User: How does this starting nanobody sit on its target, Protein RmlC homolog?

Target: MTETFFDKPLACREIKEIPGLLEFDIPVRGDNRGWFKENFQKEKMLPIGFPERFFEEGKLQNNVSFSRQHVLRGLHAEPWDKYISVADDGKVLGAWVDLREGETFGNVYQTVIDASKGMFVPRGVANGFQVLSETVSYSYLVNDYWALDLKPKYAFVNYADPSLGITWENLAAAEVSEADKNHPLLSDVKPLKPKDL

Starting design: EVQLVESGGGLVQPGGSLTLSCAASGFTFSEIIMAWYRQAPGKKRELVAYITPDGTPTYMKSVKGRFTISRDNAKNSVYLQMNSLRAEDTAVYYCAALDRLEKRHYWGQGTLVTVSS

Predicted starting complex, target first:
Amino acid sequence: MTETFFDKPLACREIKEIPGLLEFDIPVRGDNRGWFKENFQKEKMLPIGFPERFFEEGKLQNNVSFSRQHVLRGLHAEPWDKYISVADDGKVLGAWVDLREGETFGNVYQTVIDASKGMFVPRGVANGFQVLSETVSYSYLVNDYWALDLKPKYAFVNYADPSLGITWENLAAAEVSEADKNHPLLSDVKPLKPKDL
Amino acid sequence: EVQLVESGGGLVQPGGSLTLSCAASGFTFSEIIMAWYRQAPGKKRELVAYITPDGTPTYMKSVKGRFTISRDNAKNSVYLQMNSLRAEDTAVYYCAALDRLEKRHYWGQGTLVTVSS
């Protein structure tokens, strides 16, 4: 347990490189038995900047994945917004690439995510992570349901494209799906127009 | 005009070595990430290794410990030293220049490496 989670109030800040990408500090309370956090509390998070539009269509699905060290997933821009968090003592290197048409296309942000941090990822921004701990339970809350008719709206960019400048911990050890190995390089990605979001 | 010209490909026995070279022109070489990619028959082009302007290399899993990427900014050249070659290293090898500011990838024509007994 780090000392910072006792002194870290709930807060929100926008990542300037990628408009609409929001980073949250999440209070975590712990003792010798473990810890507790309100992983997502709507009425506390809305006033500090969580987008109201996330709830407008009334669809909500929470997905959790369990992954072992070196697993790398991404970079995916699905046709929904996401709130991303870590639901255990794991850590990931998170990375985001703006695929939206405009002056911020191709902009990159990365940070380590542990239990004390959450990220709001707007649609059109590609998301990925690499597991830094032995294991991680990675949670994402989304505002649409998976369906076959949404699959053509997915956009992708190759995680290993060096032009992104993402400092993955150990590419030689990365465990990556075949699908994620085959995504286009940034120069081959068609920027997403507002109508496609 | 950007040009990338690879050389050094050829036929080699398993366990052997080859050095690939790539001569670059038409851009400020010392500011650009240089990379080697390869494409084996029936497969998509895959990253092998890259090297940042300051000379820091990164290697993919399949080649780490056997291949060495280096650059000579004075000669506008990047190299791939390939040791302990295996049949699965058979591919066309491409030099690439990766411009993060312009968000562009530039490619050479490729040089064939065949590893066969």

Advisor: Its framework, CDR2 and CDR3 share the interface. Binder Leu47, Tyr50 and Leu98 gather around target Pro162, binder Lys61 forms a salt bridge with target Glu175, and binder His105 and Trp107 rest against target Leu185. Numbering runs sequentially along each chain, without an antibody scheme. All structures and outcomes here are computed predictions, untested by experiment.

User: Binder Tyr50 touches target Pro162. Lys103 hydrogen-bonds to the target's Phe105 backbone and touches its Gly106 and Leu186, while His105 hydrogen-bonds to target Asp161 and Ser187. What affinity change is expected from Tyr50 to Trp, Lys103 to Val and His105 to Tyr?

Advisor: A large decrease. No reliable pose emerges, and the three mutations' effects cannot be separated.

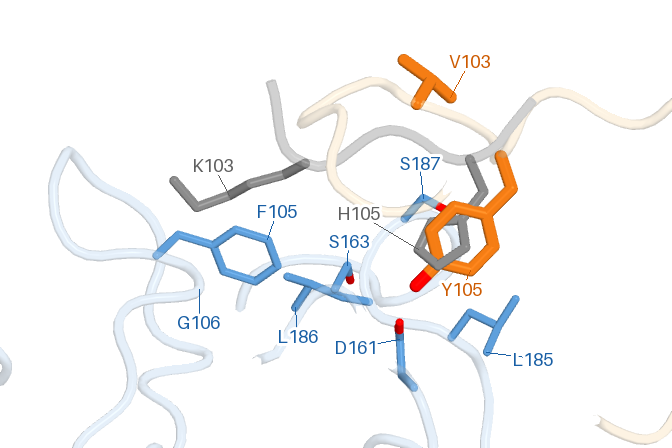
Lys103 to Val and His105 to Tyr are overlaid on the earlier pose near target Phe105 and Asp161, with old side chains gray, new ones orange and target residues blue. Here and below, any dashes link polar atoms that lie close in one sampled model; a bond that most other predictions lack is treated as absent in the text.

User: Would Lys103 to Asn alone, at that bond to target Phe105, be a step backward?

Advisor: Yes, predicted binding worsens sharply, and the placement becomes uncertain. Asparagine may be too short to reach that backbone.

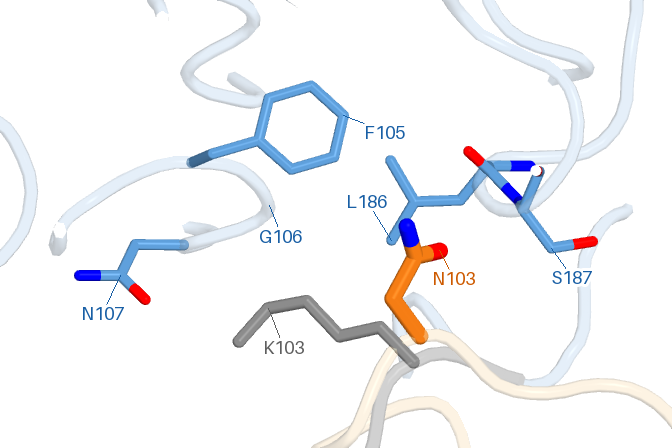
Lys103 to Asn is overlaid near target Phe105 and Gly106.

User: Thr58 touches target Leu171, and Arg100 meets target Gly165 and hydrogen-bonds to the Ser163 backbone. Do Thr58 to Leu, Arg100 to His and Lys103 to Glu loosen the hold?

Advisor: Yes, the modelled hold is greatly reduced, with no dependable pose. Reversing the charge at 103 could contribute, but it is not isolated.

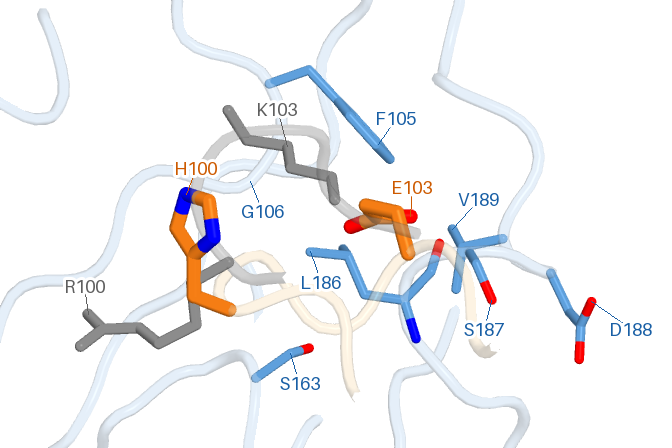
Lys103 to Glu and Arg100 to His are overlaid near target Phe105 and Ser163.

User: Tyr50 and Arg100 touch target Pro162 and Ser163 respectively, while Arg104 has no lasting contact. Would Tyr50 to Met, Arg100 to Gln and Arg104 to Leu strengthen binding?

Advisor: No, it is predicted to weaken greatly. The complex is too uncertain to show why.

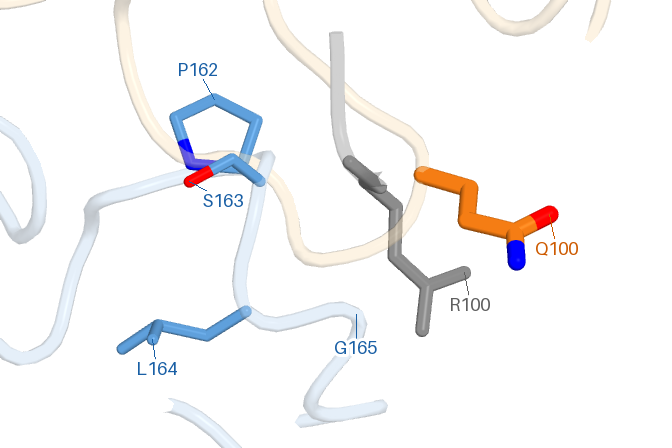
Arg100 to Gln is overlaid near target Ser163 and Gly165.

User: What is expected from Lys103 to Gln, again beside target Phe105?

Advisor: A large drop in predicted affinity, with no trustworthy pose. Glutamine can donate hydrogen bonds too, so lysine's reach or positive charge probably matters.

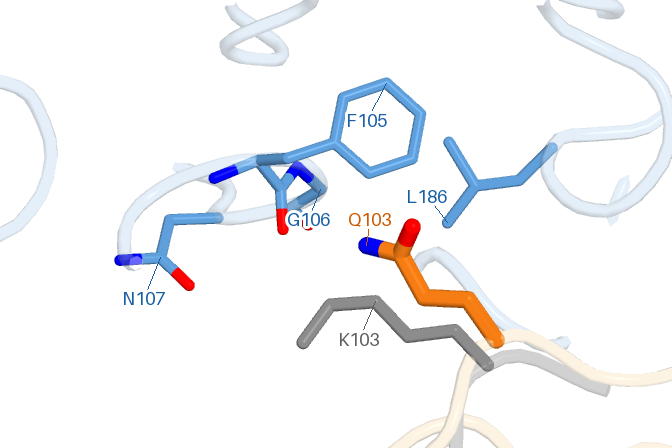
Lys103 to Gln is overlaid near target Phe105 and Leu186.

User: Tyr59 only grazes target Leu171 and Ala172. Would Tyr59 to Asp be a setback?

Advisor: Yes, computed binding is far worse, and the pose is unresolved. Such faint contacts do not explain this; perhaps the ring supports the nanobody's own structure.

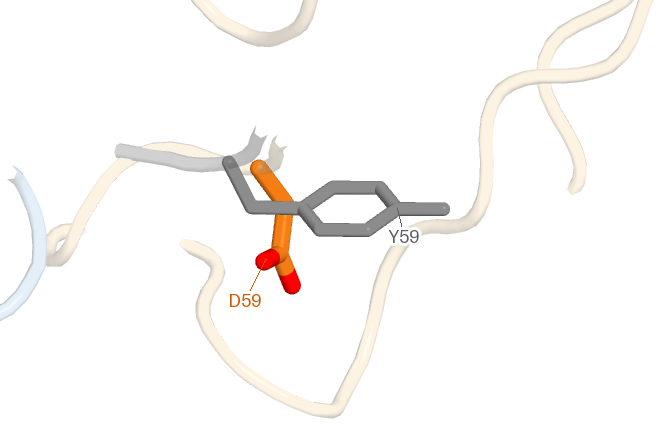
Tyr59 to Asp is overlaid, with no target residue close enough to draw.

User: Asp99 and Leu101 make no steady target contact. Do Asp99 to Ser and Leu101 to Lys, with Tyr59 to Phe at that grazing position, reduce the hold?

Advisor: No, the predicted hold becomes firmer, and all three enter the working design. Phe59 still brushes target Leu171 and Ala172, and the other two find no steady partner, so the contacts leave the gain unexplained.

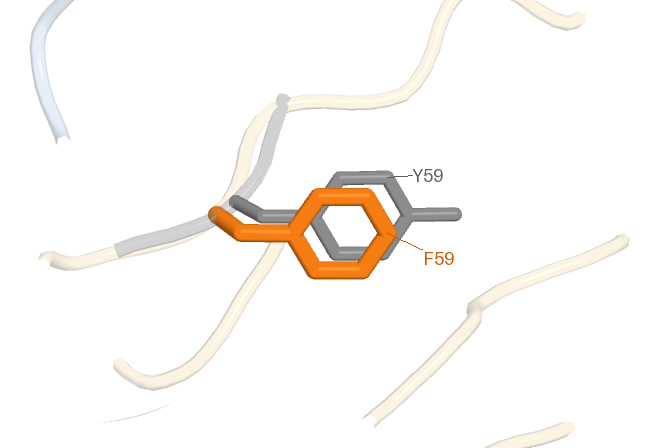
Tyr59 to Phe is shown, with no target residue close enough to draw.

User: Arg100 now rests against target Ser163. Would Arg100 to Tyr make binding stronger?

Advisor: No, modelled binding weakens greatly, leaving no convincing placement. A rigid ring may fit poorly where a flexible chain lies.

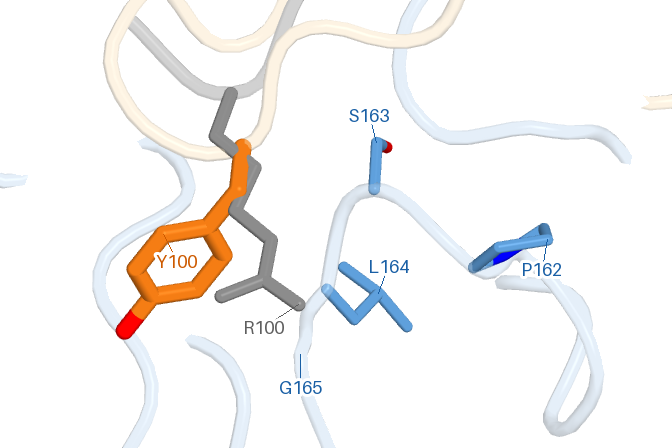
Arg100 to Tyr is shown near target Ser163 and Gly165.

User: What affinity change is expected from Arg100 to Ser at that same contact?

Advisor: A large decrease. Serine still touches target Ser163, suggesting that arginine's length or charge adds something beyond that contact.

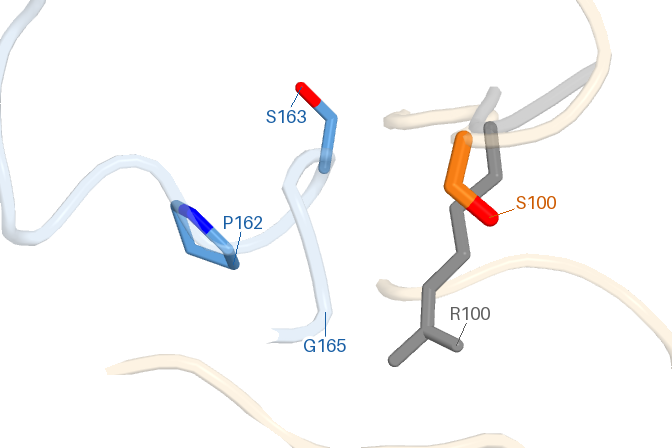
Arg100 to Ser is shown near target Pro162 and Ser163.

User: Ile33, Thr58 and Arg100 touch target Pro162, Leu171 and Ser163 respectively. Would Ile33 to Val, Thr58 to Ile and Arg100 to Lys be a step backward?

Advisor: Yes, predicted binding worsens severely, without a reliable pose. Keeping the positive charge at 100 is not enough in this combination.

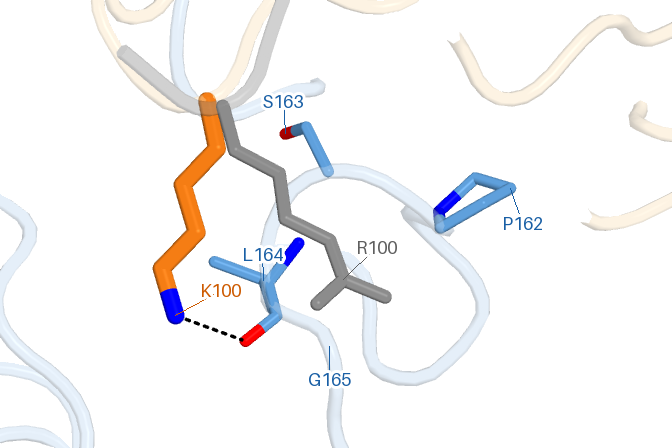
Arg100 to Lys is shown near target Ser163 and Gly165.

User: Leu98 lies against target Pro162. Does Leu98 to Ala loosen the hold?

Advisor: No, the predicted hold becomes much firmer, and the mutation joins the working design. Ala98 touches both target Pro162 and Ser163. Binder Lys61 and Lys103 gain hydrogen bonds to the backbones of target Ala174 and Phe105 respectively, and Arg100 reaches target Gly165.

In exchange, binder Leu47 leaves target Pro162, binder Met60 leaves target Ala160, and His105 loses its bond to target Asp161. The smaller side chain probably lets CDR3 settle more snugly.

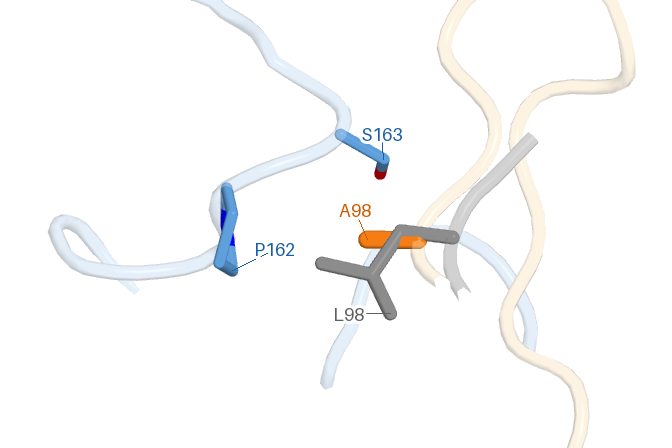
Leu98 to Ala is shown beside target Pro162 and Ser163.

User: With Arg100 spanning target Ser163 and Gly165, would Arg100 to Gly strengthen binding?

Advisor: No, it is predicted to weaken. Glycine only skims target Ser163, Lys61 loses its bond to target Ala174, and Ala98 leaves target Pro162. Removing the side chain may loosen the loop.

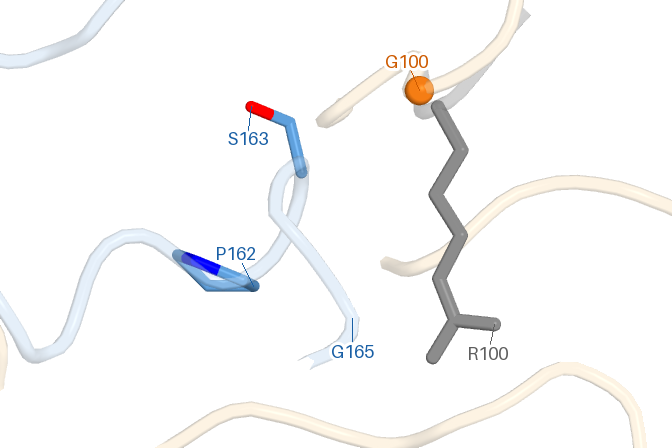
Arg100 to Gly is shown near target Ser163 and Gly165.

User: Tyr50 still sits against target Pro162. What is expected from Tyr50 to Asn?

Advisor: A large fall in computed affinity. Asparagine touches the proline and hydrogen-bonds to the target's Ala160 backbone, but the pose shifts. Binder Lys61 and Lys64 leave target Ala172, and the bond to target Ala174 disappears. One new hydrogen bond apparently cannot replace a broad nonpolar surface.

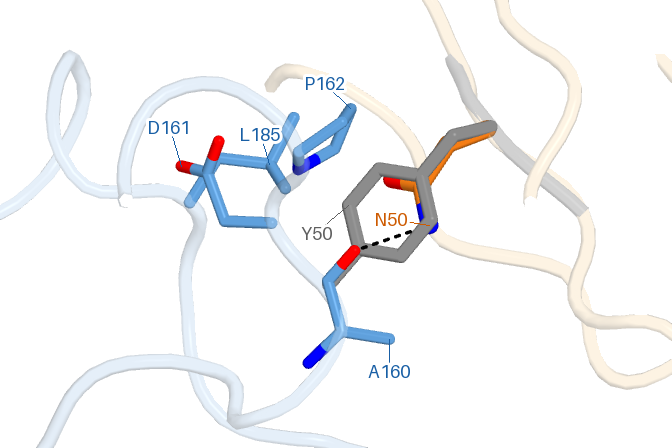
Tyr50 to Asn is shown near target Ala160 and Pro162, with the old binder laid onto the new pose.

User: Ser99 barely reaches target Ser163, while Tyr50 and Arg100 have the contacts just described. Would Tyr50 to Leu, Ser99 to Thr and Arg100 to Ala be a step backward?

Advisor: No, predicted binding roughly stands still, and the working design is kept. The pose differs: Leu50 touches target Ala160 and Pro162, Thr99 has no steady partner, and Ala100 meets target Thr167. This rearrangement may be why losing arginine is tolerated here.

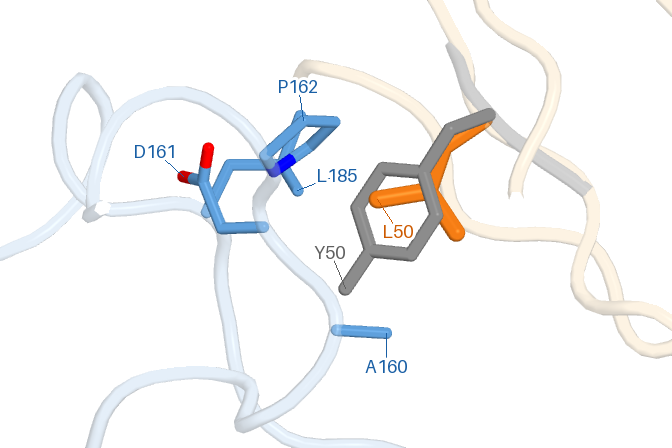
Tyr50 to Leu is shown near target Ala160 and Pro162, with the old binder laid onto the new pose.

User: Phe59 brushes target Leu171 and Ala172. Does Phe59 to Leu reduce the hold?

Advisor: No, the modelled hold is about the same, so Phe59 stays. Leucine grazes target Ala172, and Lys61 loses its bond to target Ala174. Given the aspartate result, position 59 seems to need hydrophobic bulk more than a ring.

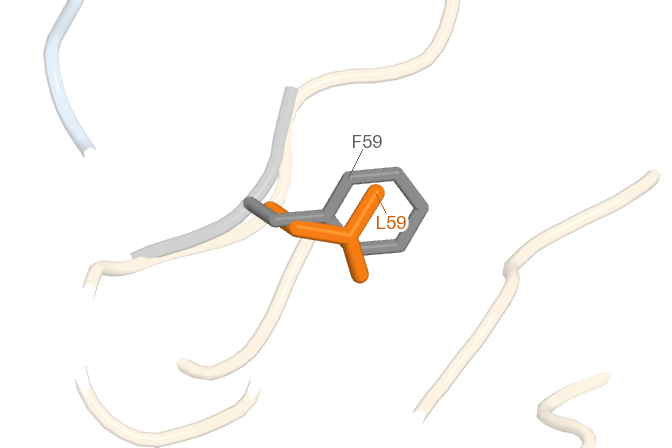
Phe59 to Leu is shown, with no target residue close enough to draw.

User: Binder Lys103 now hydrogen-bonds to target Phe105 and Asn107, His105 touches target Leu185, and Arg100 spans target Ser163 and Gly165. Would Arg100 to Ser, Lys103 to Arg and His105 to Tyr strengthen binding?

Advisor: No, predicted binding weakens greatly, and no credible pose remains. Serine at 100 is harmful alone in an earlier step, so the other two mutations cannot be judged separately.

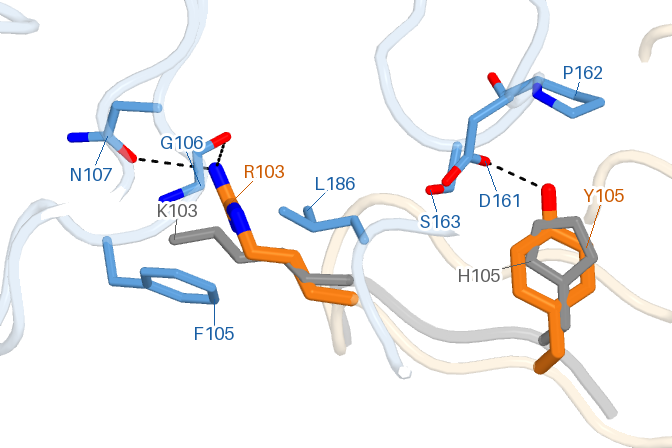
Lys103 to Arg and His105 to Tyr are shown near target Phe105, Asn107 and Asp161.

User: Which design is best overall?

Advisor: The one carrying Tyr59 to Phe, Leu98 to Ala, Asp99 to Ser and Leu101 to Lys. Its predicted binding is far better than the starting design's, with moderate confidence in the interface.

Final design: EVQLVESGGGLVQPGGSLTLSCAASGFTFSEIIMAWYRQAPGKKRELVAYITPDGTPTFMKSVKGRFTISRDNAKNSVYLQMNSLRAEDTAVYYCAAASRKEKRHYWGQGTLVTVSS

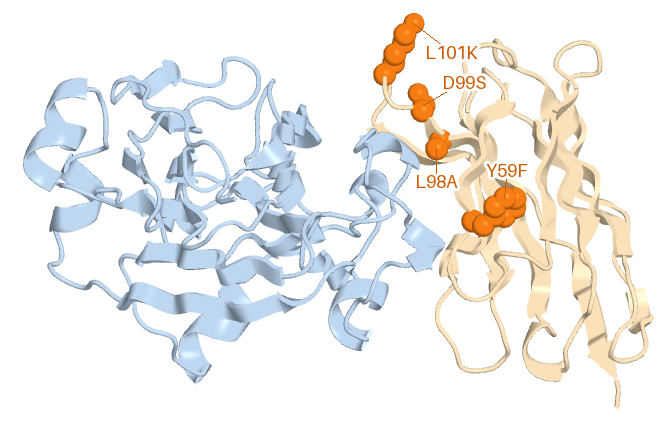
The final complex has the target in pale blue, the binder in pale orange and the mutated side chains as orange spheres.

User: What does this target want from a binder?

Advisor: The predictions favor nonpolar packing around target Pro162, supplied by binder Ile33, a bulky Tyr50 and a small Ala98. They also favor long, positive side chains: Lys103 bonding to target Phe105 and Asn107 and, in this pose, Arg100 lying across target Ser163 and Gly165.

Binder Thr58, Lys61 and Lys64 cover the target's Leu171 to Glu175 stretch, while binder His105 and Trp107 cover target Leu185, though no step isolates their contributions. The predictions argue for keeping position 59 hydrophobic and avoiding aspartate there, leucine's bulk at 98, asparagine at 50, neutral amides at 103, and tyrosine, serine or glycine at 100.